Recognition of a bacterial Spx/MgsR regulator by a helical minibinder

A binder at this site faces a mixed chemical problem: methionine and leucine side chains lie among glutamates and lysines, so covering nonpolar surface also means approaching charges that are costly to take out of water. The target is a bacterial RNA polymerase-binding regulatory protein of the Spx/MgsR family, and the binder has 89 residues.

Target sequence: MAIKIYQYSKCDTCRKAIKFLDSQGIDYEQIPIVESPPSQAELKQMLGYIKGQGGSLKNLFNTSGVQYREMGIASLLKEGLDEDEAIKLLSKSGKLIKRPFLLAQKDGRVGFNASDWTELLVE

Starting binder sequence: SLEALERFERAAERNFEVIKRIPELAEAFRAALALIEVIRRAMERMRRMPPSPELDAAARRYRHLMVEQIEHAIAYFTALEEYRRRHHQ

In silico complex, binder last:
């Protein structure tokens, strides 16, 4: 089954994630996250996975990014930004989305962690 | 504010063709527009709620964020217009 990874070529963490997938012989589809951000449906799916892993809406955001800071996203989240509104916003701005953004068959991950990805994809 | 929004719309119209053709500009424009719409919808919802000091404070913060985003976008379009004028594009 195809695994999808939305990634950004100028992101070191994304490059590490790609090297990891290659080293494990995993087949995947690579998608440029800025030009082709995940759909609202894919973002909703990932939010469900994140919540199942103990995370929250904030985890969908690239909190270290310039656009996150400049657009005042932290303030919006503090004000209780509605999840559907957040998903609409993220679907229009790939630079705001936490990357790499990996969708597997029944689960997904944002950000690269070798142990987490081994558990998900290899074991 | 309505005045800032009108200035934004006019600036976007003047630069739309260039914005459309440059992926980084198109992405920035989409992001700004999406954020402005999120804030606008949040403020509409707040107008329909019972007044409270907490609601008034939230509405003021949203208006501030909207104005900041609009001014940031206008400044960006102004710089683009100057670039085009200097290069006759």
């Amino acid at each position: 089954m195809a695994i999808k990874i939305y990634q950004y070529s100028k992101c070191d963490t994304c490059r590490k994630a790609i090297k990891f997938l290659d080293s494990q012989g995993i087949d995947y589809e690579q998608i440029p996250i800025v030009e082709s951000p995940p759909s609202q449906a894919e973002l909703k799916q990932m939010l469900g996975y994140i919540k199942g892993q103990g995370g929250s809406l904030k985890n969908l955001f690239n909190t270290s990014g310039v656009q996150y800071r400049e657009m005042g996203i932290a303030s919006l989240l503090k004000e209780g930004l509605d999840e559907d509104e957040a998903i609409k916003l993220l679907s229009k701005s790939g630079k705001l989305i936490k990357r790499p953004f990996l969708l597997a068959q029944k689960d997904g991950r944002v950000g690269f962690n070798a142990s987490d990805w081994t558990e998900l994809l290899v074991e | 504010s309505l005045e800032a929004l009108e200035r934004f719309e006019r600036a976007a119209e003047r630069n739309f063709e260039v914005i459309k053709r440059i992926p980084e500009l198109a992405e920035a424009f989409r992001a700004a527009l999406a954020l402005i719409e999120v804030i606008r919808r949040a403020m509409e919802r707040m107008r329909r709620m019972p007044p409270s000091p907490e609601l008034d404070a939230a509405a003021r913060r949203y208006r501030h964020l909207m104005v900041e985003q609009i001014e940031h976008a206008i400044a960006y379009f102004t710089a683009l217009e100057e670039y085009r004028r200097r290069h006759h594009q």

All structures and binding effects here are computed, and only experiments could confirm them.

At the start, the binder's second helix sets Ala31 and Leu35 against target Met71, while its Arg41 and Arg45 pair with target Glu85. The third helix lays Tyr62 and Leu65 on target Leu76 and pairs Arg61 with target Glu79. Every swap is in the binder, and each variant is built from and compared with the incumbent, the best design so far.

I39T is predicted to destabilize the complex greatly. Binder Ile39 only grazes target Leu76, yet with threonine no reliable binding arrangement emerges. A smaller, more polar side chain may weaken the nonpolar face or the binder's own packing, but so light a contact does not explain the size of the loss.

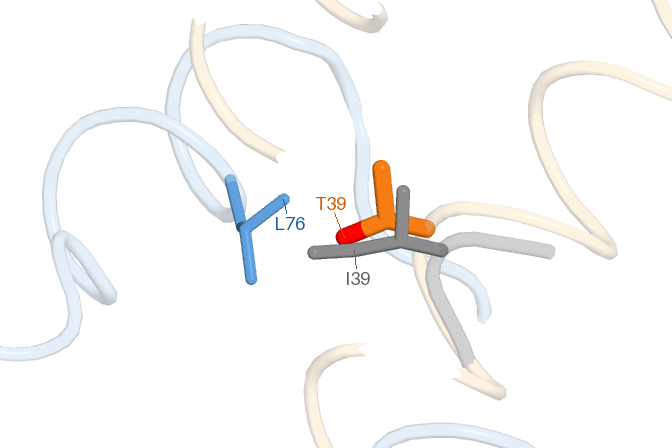
I39T beside target Leu76, with the old side chain in gray, the new one in orange and the target in blue. The close-ups each come from a single predicted structure, whose polar contacts are dashed; the text goes by what most predictions agree on, which may be fewer bonds.

R30Y+V38N also brings a large predicted destabilization. In the incumbent, binder Arg30 brushes target Val34 and Lys92, and binder Val38 rests against target Glu85. The variant cannot be placed with confidence. Asparagine may be too polar to replace valine here, although either swap could be responsible.

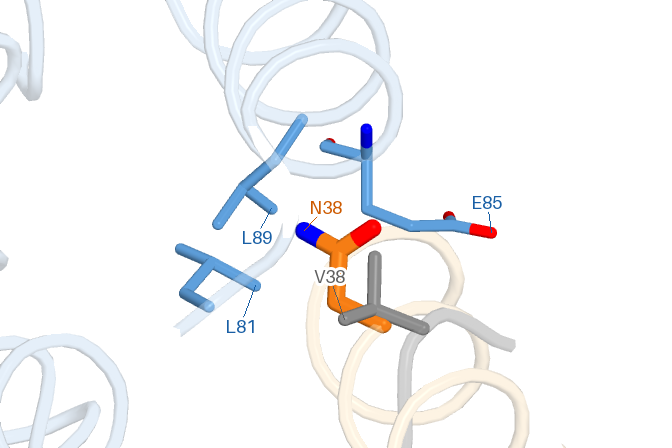
V38N overlaid on the earlier design's pose, near target Leu81, Glu85 and Leu89.

With E27N+R41K, the complex is predicted to be far less stable. Binder Glu27 had lain against target Val34 and Lys95 and hydrogen-bonded to Ser93, while binder Arg41 had formed a salt bridge with target Glu85. The new binding geometry is uncertain. Asparagine removes a charge and lysine changes a charge's shape and reach, and either might matter.

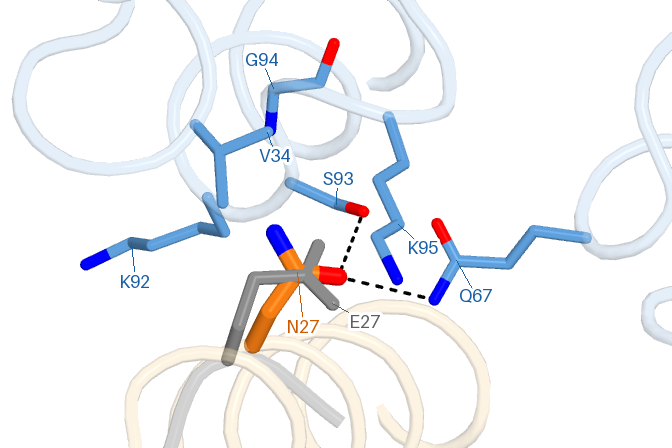
E27N among target Val34, Gln67, Lys92, Ser93, Gly94 and Lys95.

E27F+R41M+Q69I is expected to destabilize the complex severely. These nonpolar replacements cannot reproduce the side-chain bonds from binder Glu27 to target Ser93, from binder Arg41 to target Glu85, or from binder Gln69 to the backbone of target Glu70. No dependable pose results, suggesting that added nonpolar surface is a poor substitute for this set of polar links.

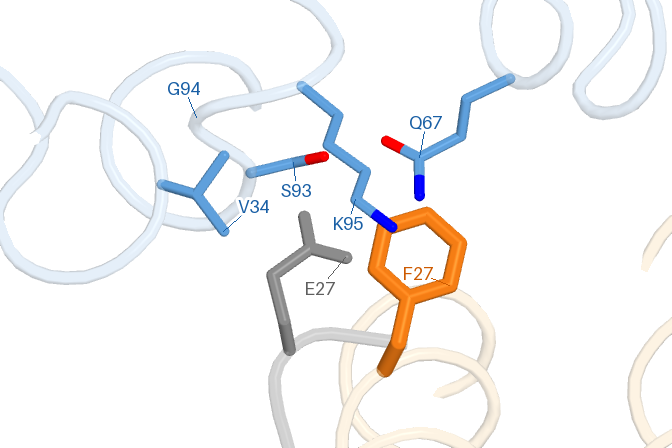
E27F superimposed on the earlier pose, with target Val34, Gln67, Ser93 and Lys95.

Predicted stability drops sharply for E27D+Y62E, whose placement on the target is unresolved. Aspartate keeps the charge of binder Glu27 but has less reach toward target Ser93. At binder position 62, an acid replaces a ring that rested on target Leu76 and Glu79, plausibly trading packing for repulsion.

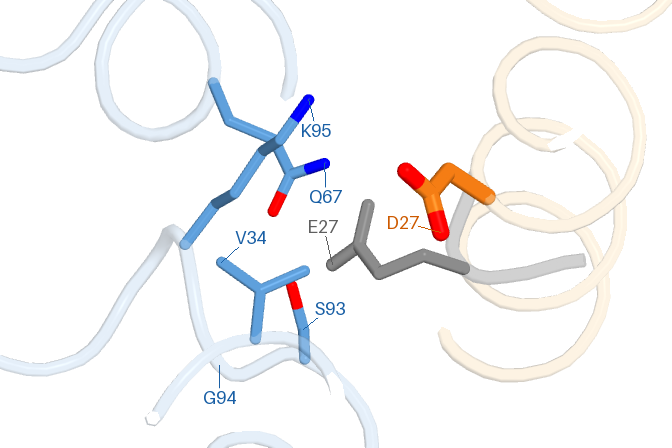
E27D laid onto the earlier pose, near target Val34, Gln67, Ser93 and Lys95.

The single swap R45N is predicted to destabilize the complex. Binder Arg45 forms a salt bridge with target Glu85, whereas the shorter, neutral asparagine makes no lasting contact. Losing that charge pair is the likely cost.

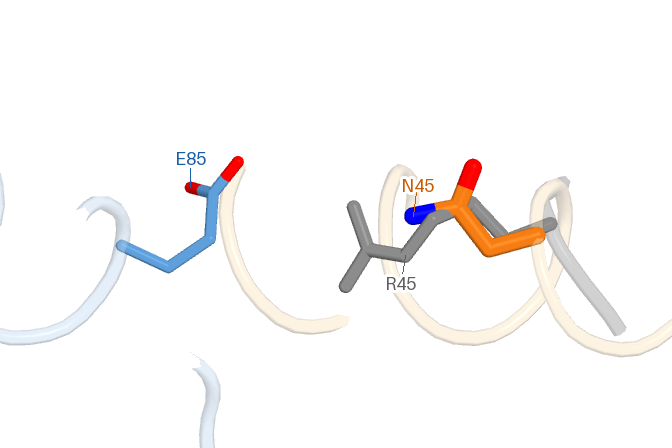
R45N opposite target Glu85.

L65F is predicted to stabilize the complex, and this variant becomes the incumbent. Binder Leu65 touched target Leu76, and phenylalanine keeps that contact while extending to target Ser75. The broader ring appears to cover this stretch of helix well enough to outweigh the loss of the hydrogen bond from binder Gln69 to the backbone of target Glu70.

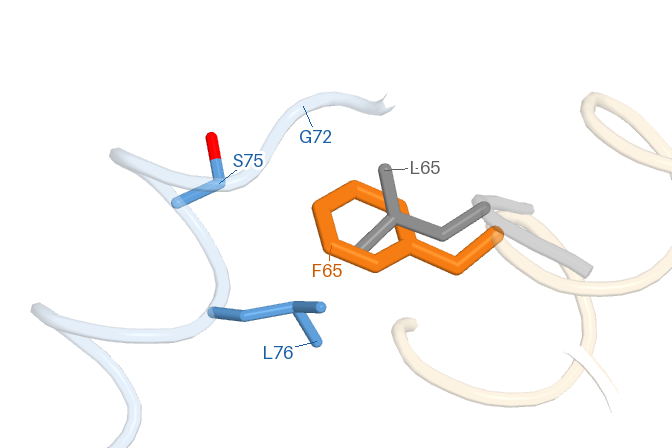
L65F alongside target Gly72, Ser75 and Leu76.

On this background, A31G lowers the predicted stability of the complex. The methyl group of binder Ala31 sits on target Met71, while glycine only skims target Met71, Leu89, Lys92 and Ser93. Binder Val38 gains packing on target Glu85, but this apparently cannot offset the missing methyl or glycine's tendency to loosen a helix.

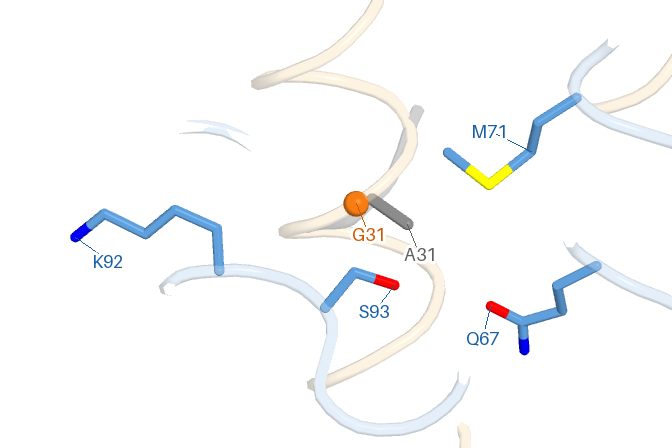
A31G near target Gln67, Met71, Lys92 and Ser93.

R30I is computed to be strongly destabilizing. Binder Arg30 makes only glancing contact with target Lys92, yet the isoleucine variant has no trustworthy pose. The contacts offer no clear explanation.

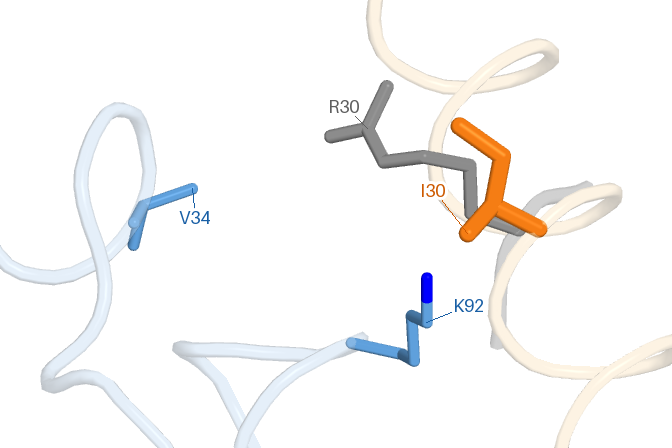
R30I with target Val34 and Lys92.

For Q69M, the prediction is a much less stable complex. Binder Gln69 lies against target Met71, but its replacement holds no steady contact with the target. Although methionine might seem a natural partner for another methionine, the amide probably suits a location where target backbone is also within reach.

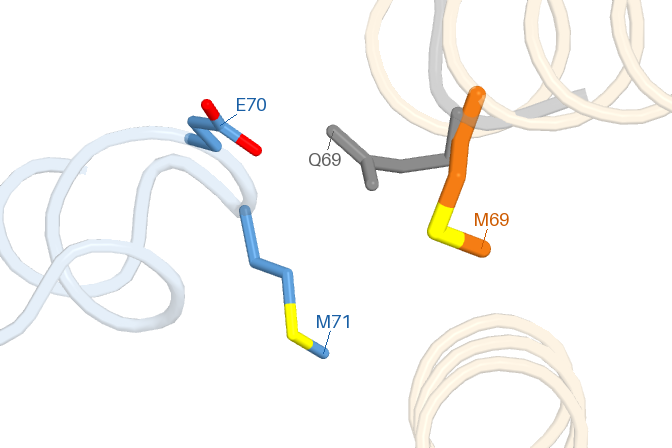
Q69M next to target Glu70 and Met71.

V38R is predicted to destabilize the complex heavily. Binder Val38 sits in light contact with target Leu81, Glu85 and Leu89. Arginine could in principle pair with the glutamate, but no convincing bound arrangement appears. A long, charged side chain may fit badly beside the leucines.

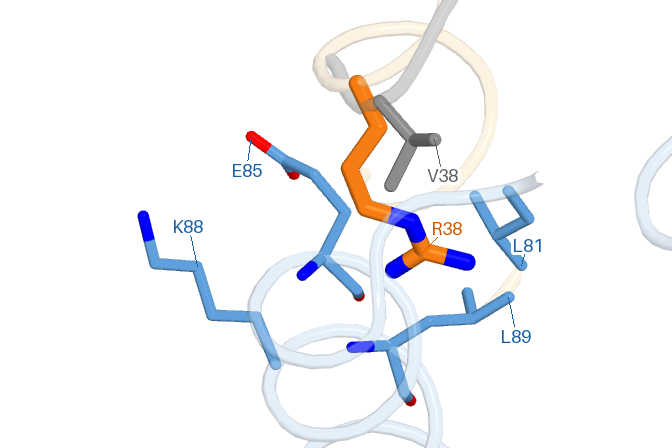
V38R placed on the earlier pose, among target Leu81, Glu85, Lys88 and Leu89.

Together, A58K+Y62F+H72K are predicted to stabilize the complex, and all three join Phe65 in the incumbent. Binder Lys58 hydrogen-bonds to the backbone of target Glu79, where alanine had no steady contact. Binder Lys72 bonds to the backbone of target Glu70, a residue that histidine scarcely reached. Binder Phe62 keeps tyrosine's contacts with target Leu76 and Glu79, though binder Arg61 loses its packing on the latter. Long hydrogen-bond donors reaching backbone carbonyls are a plausible source of the gain, but no swap is tested alone.

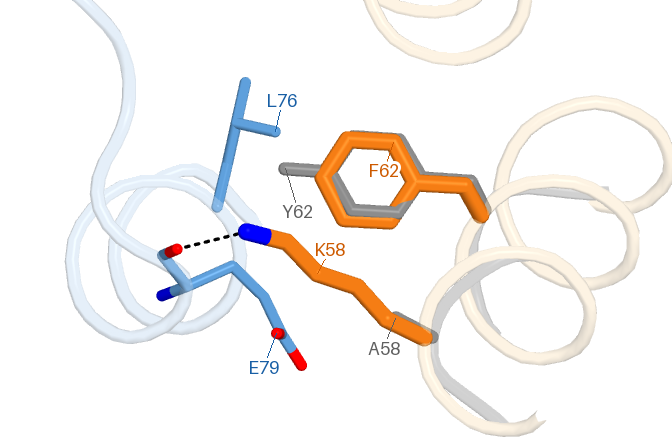
Y62F and A58K beside target Leu76 and Glu79.

L35F+V38I causes a large predicted loss of stability. Binder residue 35 keeps target Met71 but exchanges Leu89 for Leu76, and binder Ile38 presses on target Glu85 and Leu89, which valine touched lightly. Binder Ile39 gains packing on target Leu76, but binder Ala31 leaves target Met71 and binder Glu27 loses the incumbent's hydrogen bond to target Gln67. The extra bulk may shift the helix, improving local contact at the expense of contacts farther along.

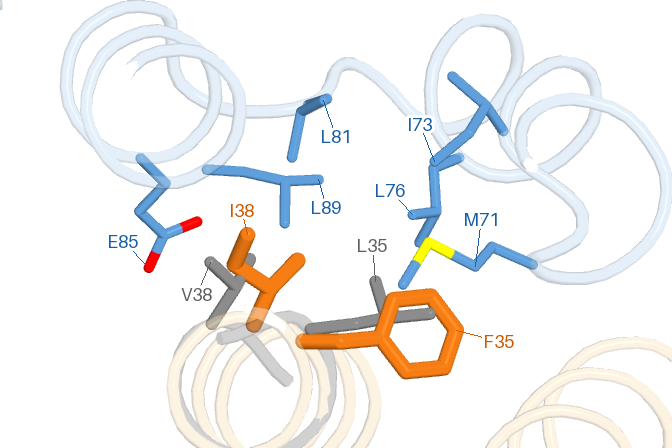
L35F and V38I facing target Met71, Leu76, Glu85 and Leu89.

A31E+F65L is expected to destabilize the complex greatly. Binder Glu31 gives up alanine's contact with target Met71 and hydrogen-bonds to target Ser93. Binder Glu27 loses its bonds to target Ser93 and Gln67, though it gains a salt bridge with Lys95. Binder Leu65 touches target Ser75 and Leu76, where the ring covered Met71, Gly72 and Leu76. Both swaps thus withdraw from target Met71, which may outweigh new packing by binder Ile39 and Arg61.

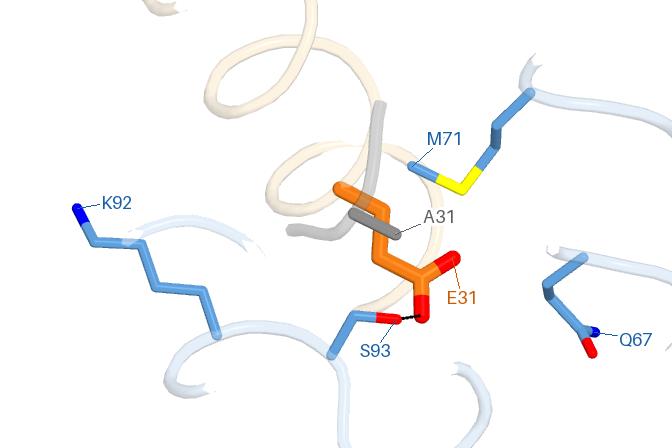
A31E with target Gln67, Met71, Lys92 and Ser93.

A31L+V38I+F62T yields a complex predicted to be less stable. Binder Leu31 retains target Met71 and adds Ser93, and binder Ile38 settles on target Glu85 and Leu89, but binder Thr62 loses the ring's hold on target Leu76 and Glu79. Elsewhere in the binder, Glu27 trades its bond to target Ser93 for a salt bridge with Lys95, Leu35 moves from target Leu89 to Leu76, and Phe65 leaves target Met71. Both the missing ring and a displaced second helix could contribute.

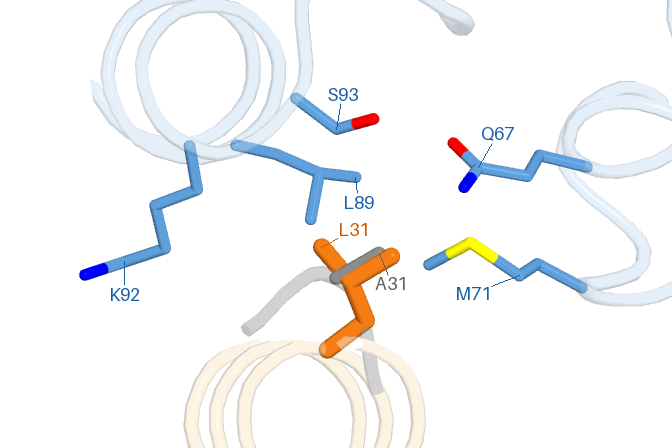
A31L among target Gln67, Met71, Leu89, Lys92 and Ser93.

A31E+F62Y is predicted to destabilize the complex severely. Binder Tyr62 contacts target Leu76 and Glu79 just as phenylalanine does, while binder Glu31 again leaves target Met71 for Ser93. Binder Glu27 again exchanges its hydrogen bonds for a salt bridge with target Lys95, and binder Gln69 loses target Met71. The repeated pattern suggests that Glu31 competes with its neighbor for target Ser93, although neither variant isolates it.

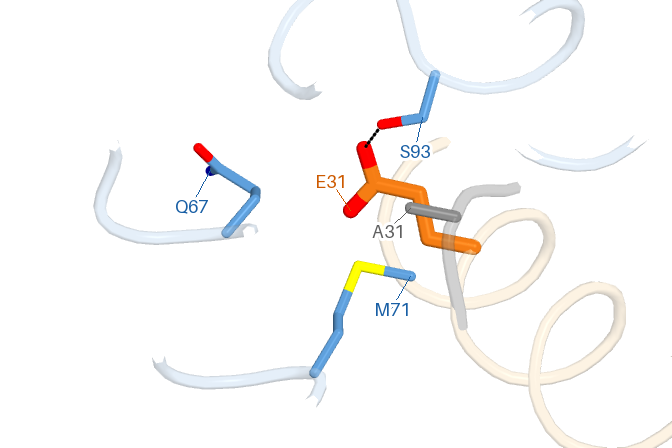
A31E near target Gln67, Met71 and Ser93.

F65H+Y76R is predicted to stabilize the complex, and both swaps are kept. Binder His65 preserves ring contact with target Gly72 and Leu76 and replaces packing on target Met71 with a hydrogen bond to its backbone. Binder Gln69 regains its bond to the backbone of target Glu70, binder Ile39 meets target Leu76, and binder Glu27 pairs with target Lys95. Binder residue 76 has no steady target contact before or after. A ring that can also donate a hydrogen bond is therefore the more visible explanation, though arginine may help indirectly.

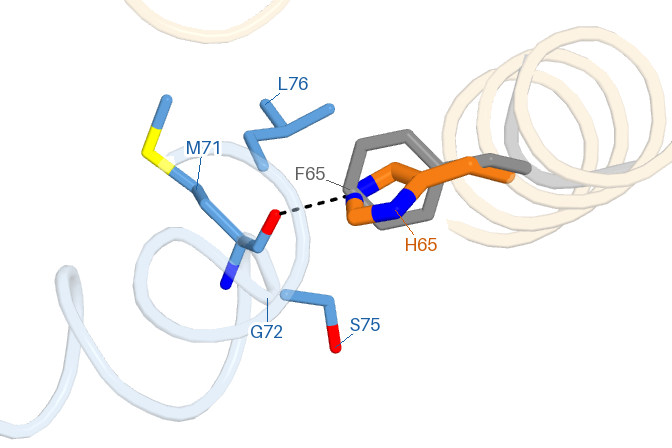
F65H beside target Met71, Gly72, Ser75 and Leu76.

This variant is the best overall, carrying A58K+Y62F+L65H+H72K+Y76R relative to the start. Its interface is modelled with confidence, and its complex is predicted to be far more stable than the original.

Final binder sequence: SLEALERFERAAERNFEVIKRIPELAEAFRAALALIEVIRRAMERMRRMPPSPELDAKARRFRHHMVEQIEKAIARFTALEEYRRRHHQ

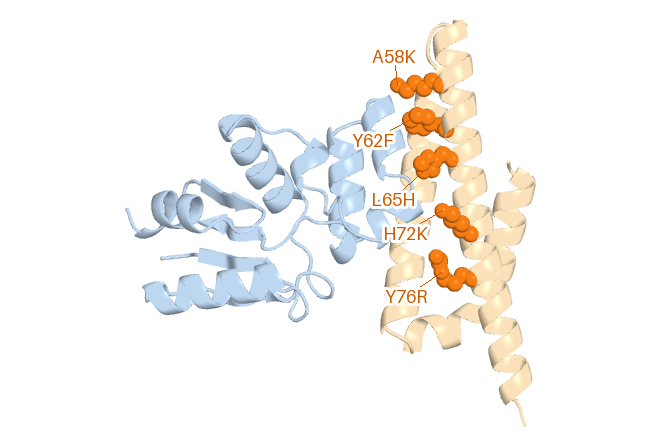
The whole final complex, with the target in pale blue, the binder in pale orange and side chains that differ from the start as orange spheres.

The predictions favor a closely fitted nonpolar center over target Met71, Leu76 and Leu89. On the binder, that means a small alanine at 31, the aliphatic Leu35, Val38 and Ile39, and rings at 62 and 65, with histidine at 65 able to reach backbone as well. Around this center they favor polar side chains with enough reach: binder Glu27 for target Gln67 and Lys95, binder Arg41 and Arg45 for target Glu85, and binder Arg61 for target Glu79. Binder Lys58, Gln69 and Lys72 supply hydrogen bonds to the target backbone at Glu79 and Glu70.

Single swaps argue against glycine at binder position 31, arginine at 38, threonine at 39, asparagine at 45, methionine at 69 and isoleucine at the seemingly peripheral position 30. With less certainty, combined swaps argue against replacing binder Glu27, putting an acid at 31, removing the ring at 62 or adding bulk at 35 and 38. The favored binder keeps its second helix as it began and uses its third to combine ring packing with hydrogen bonds to exposed target backbone.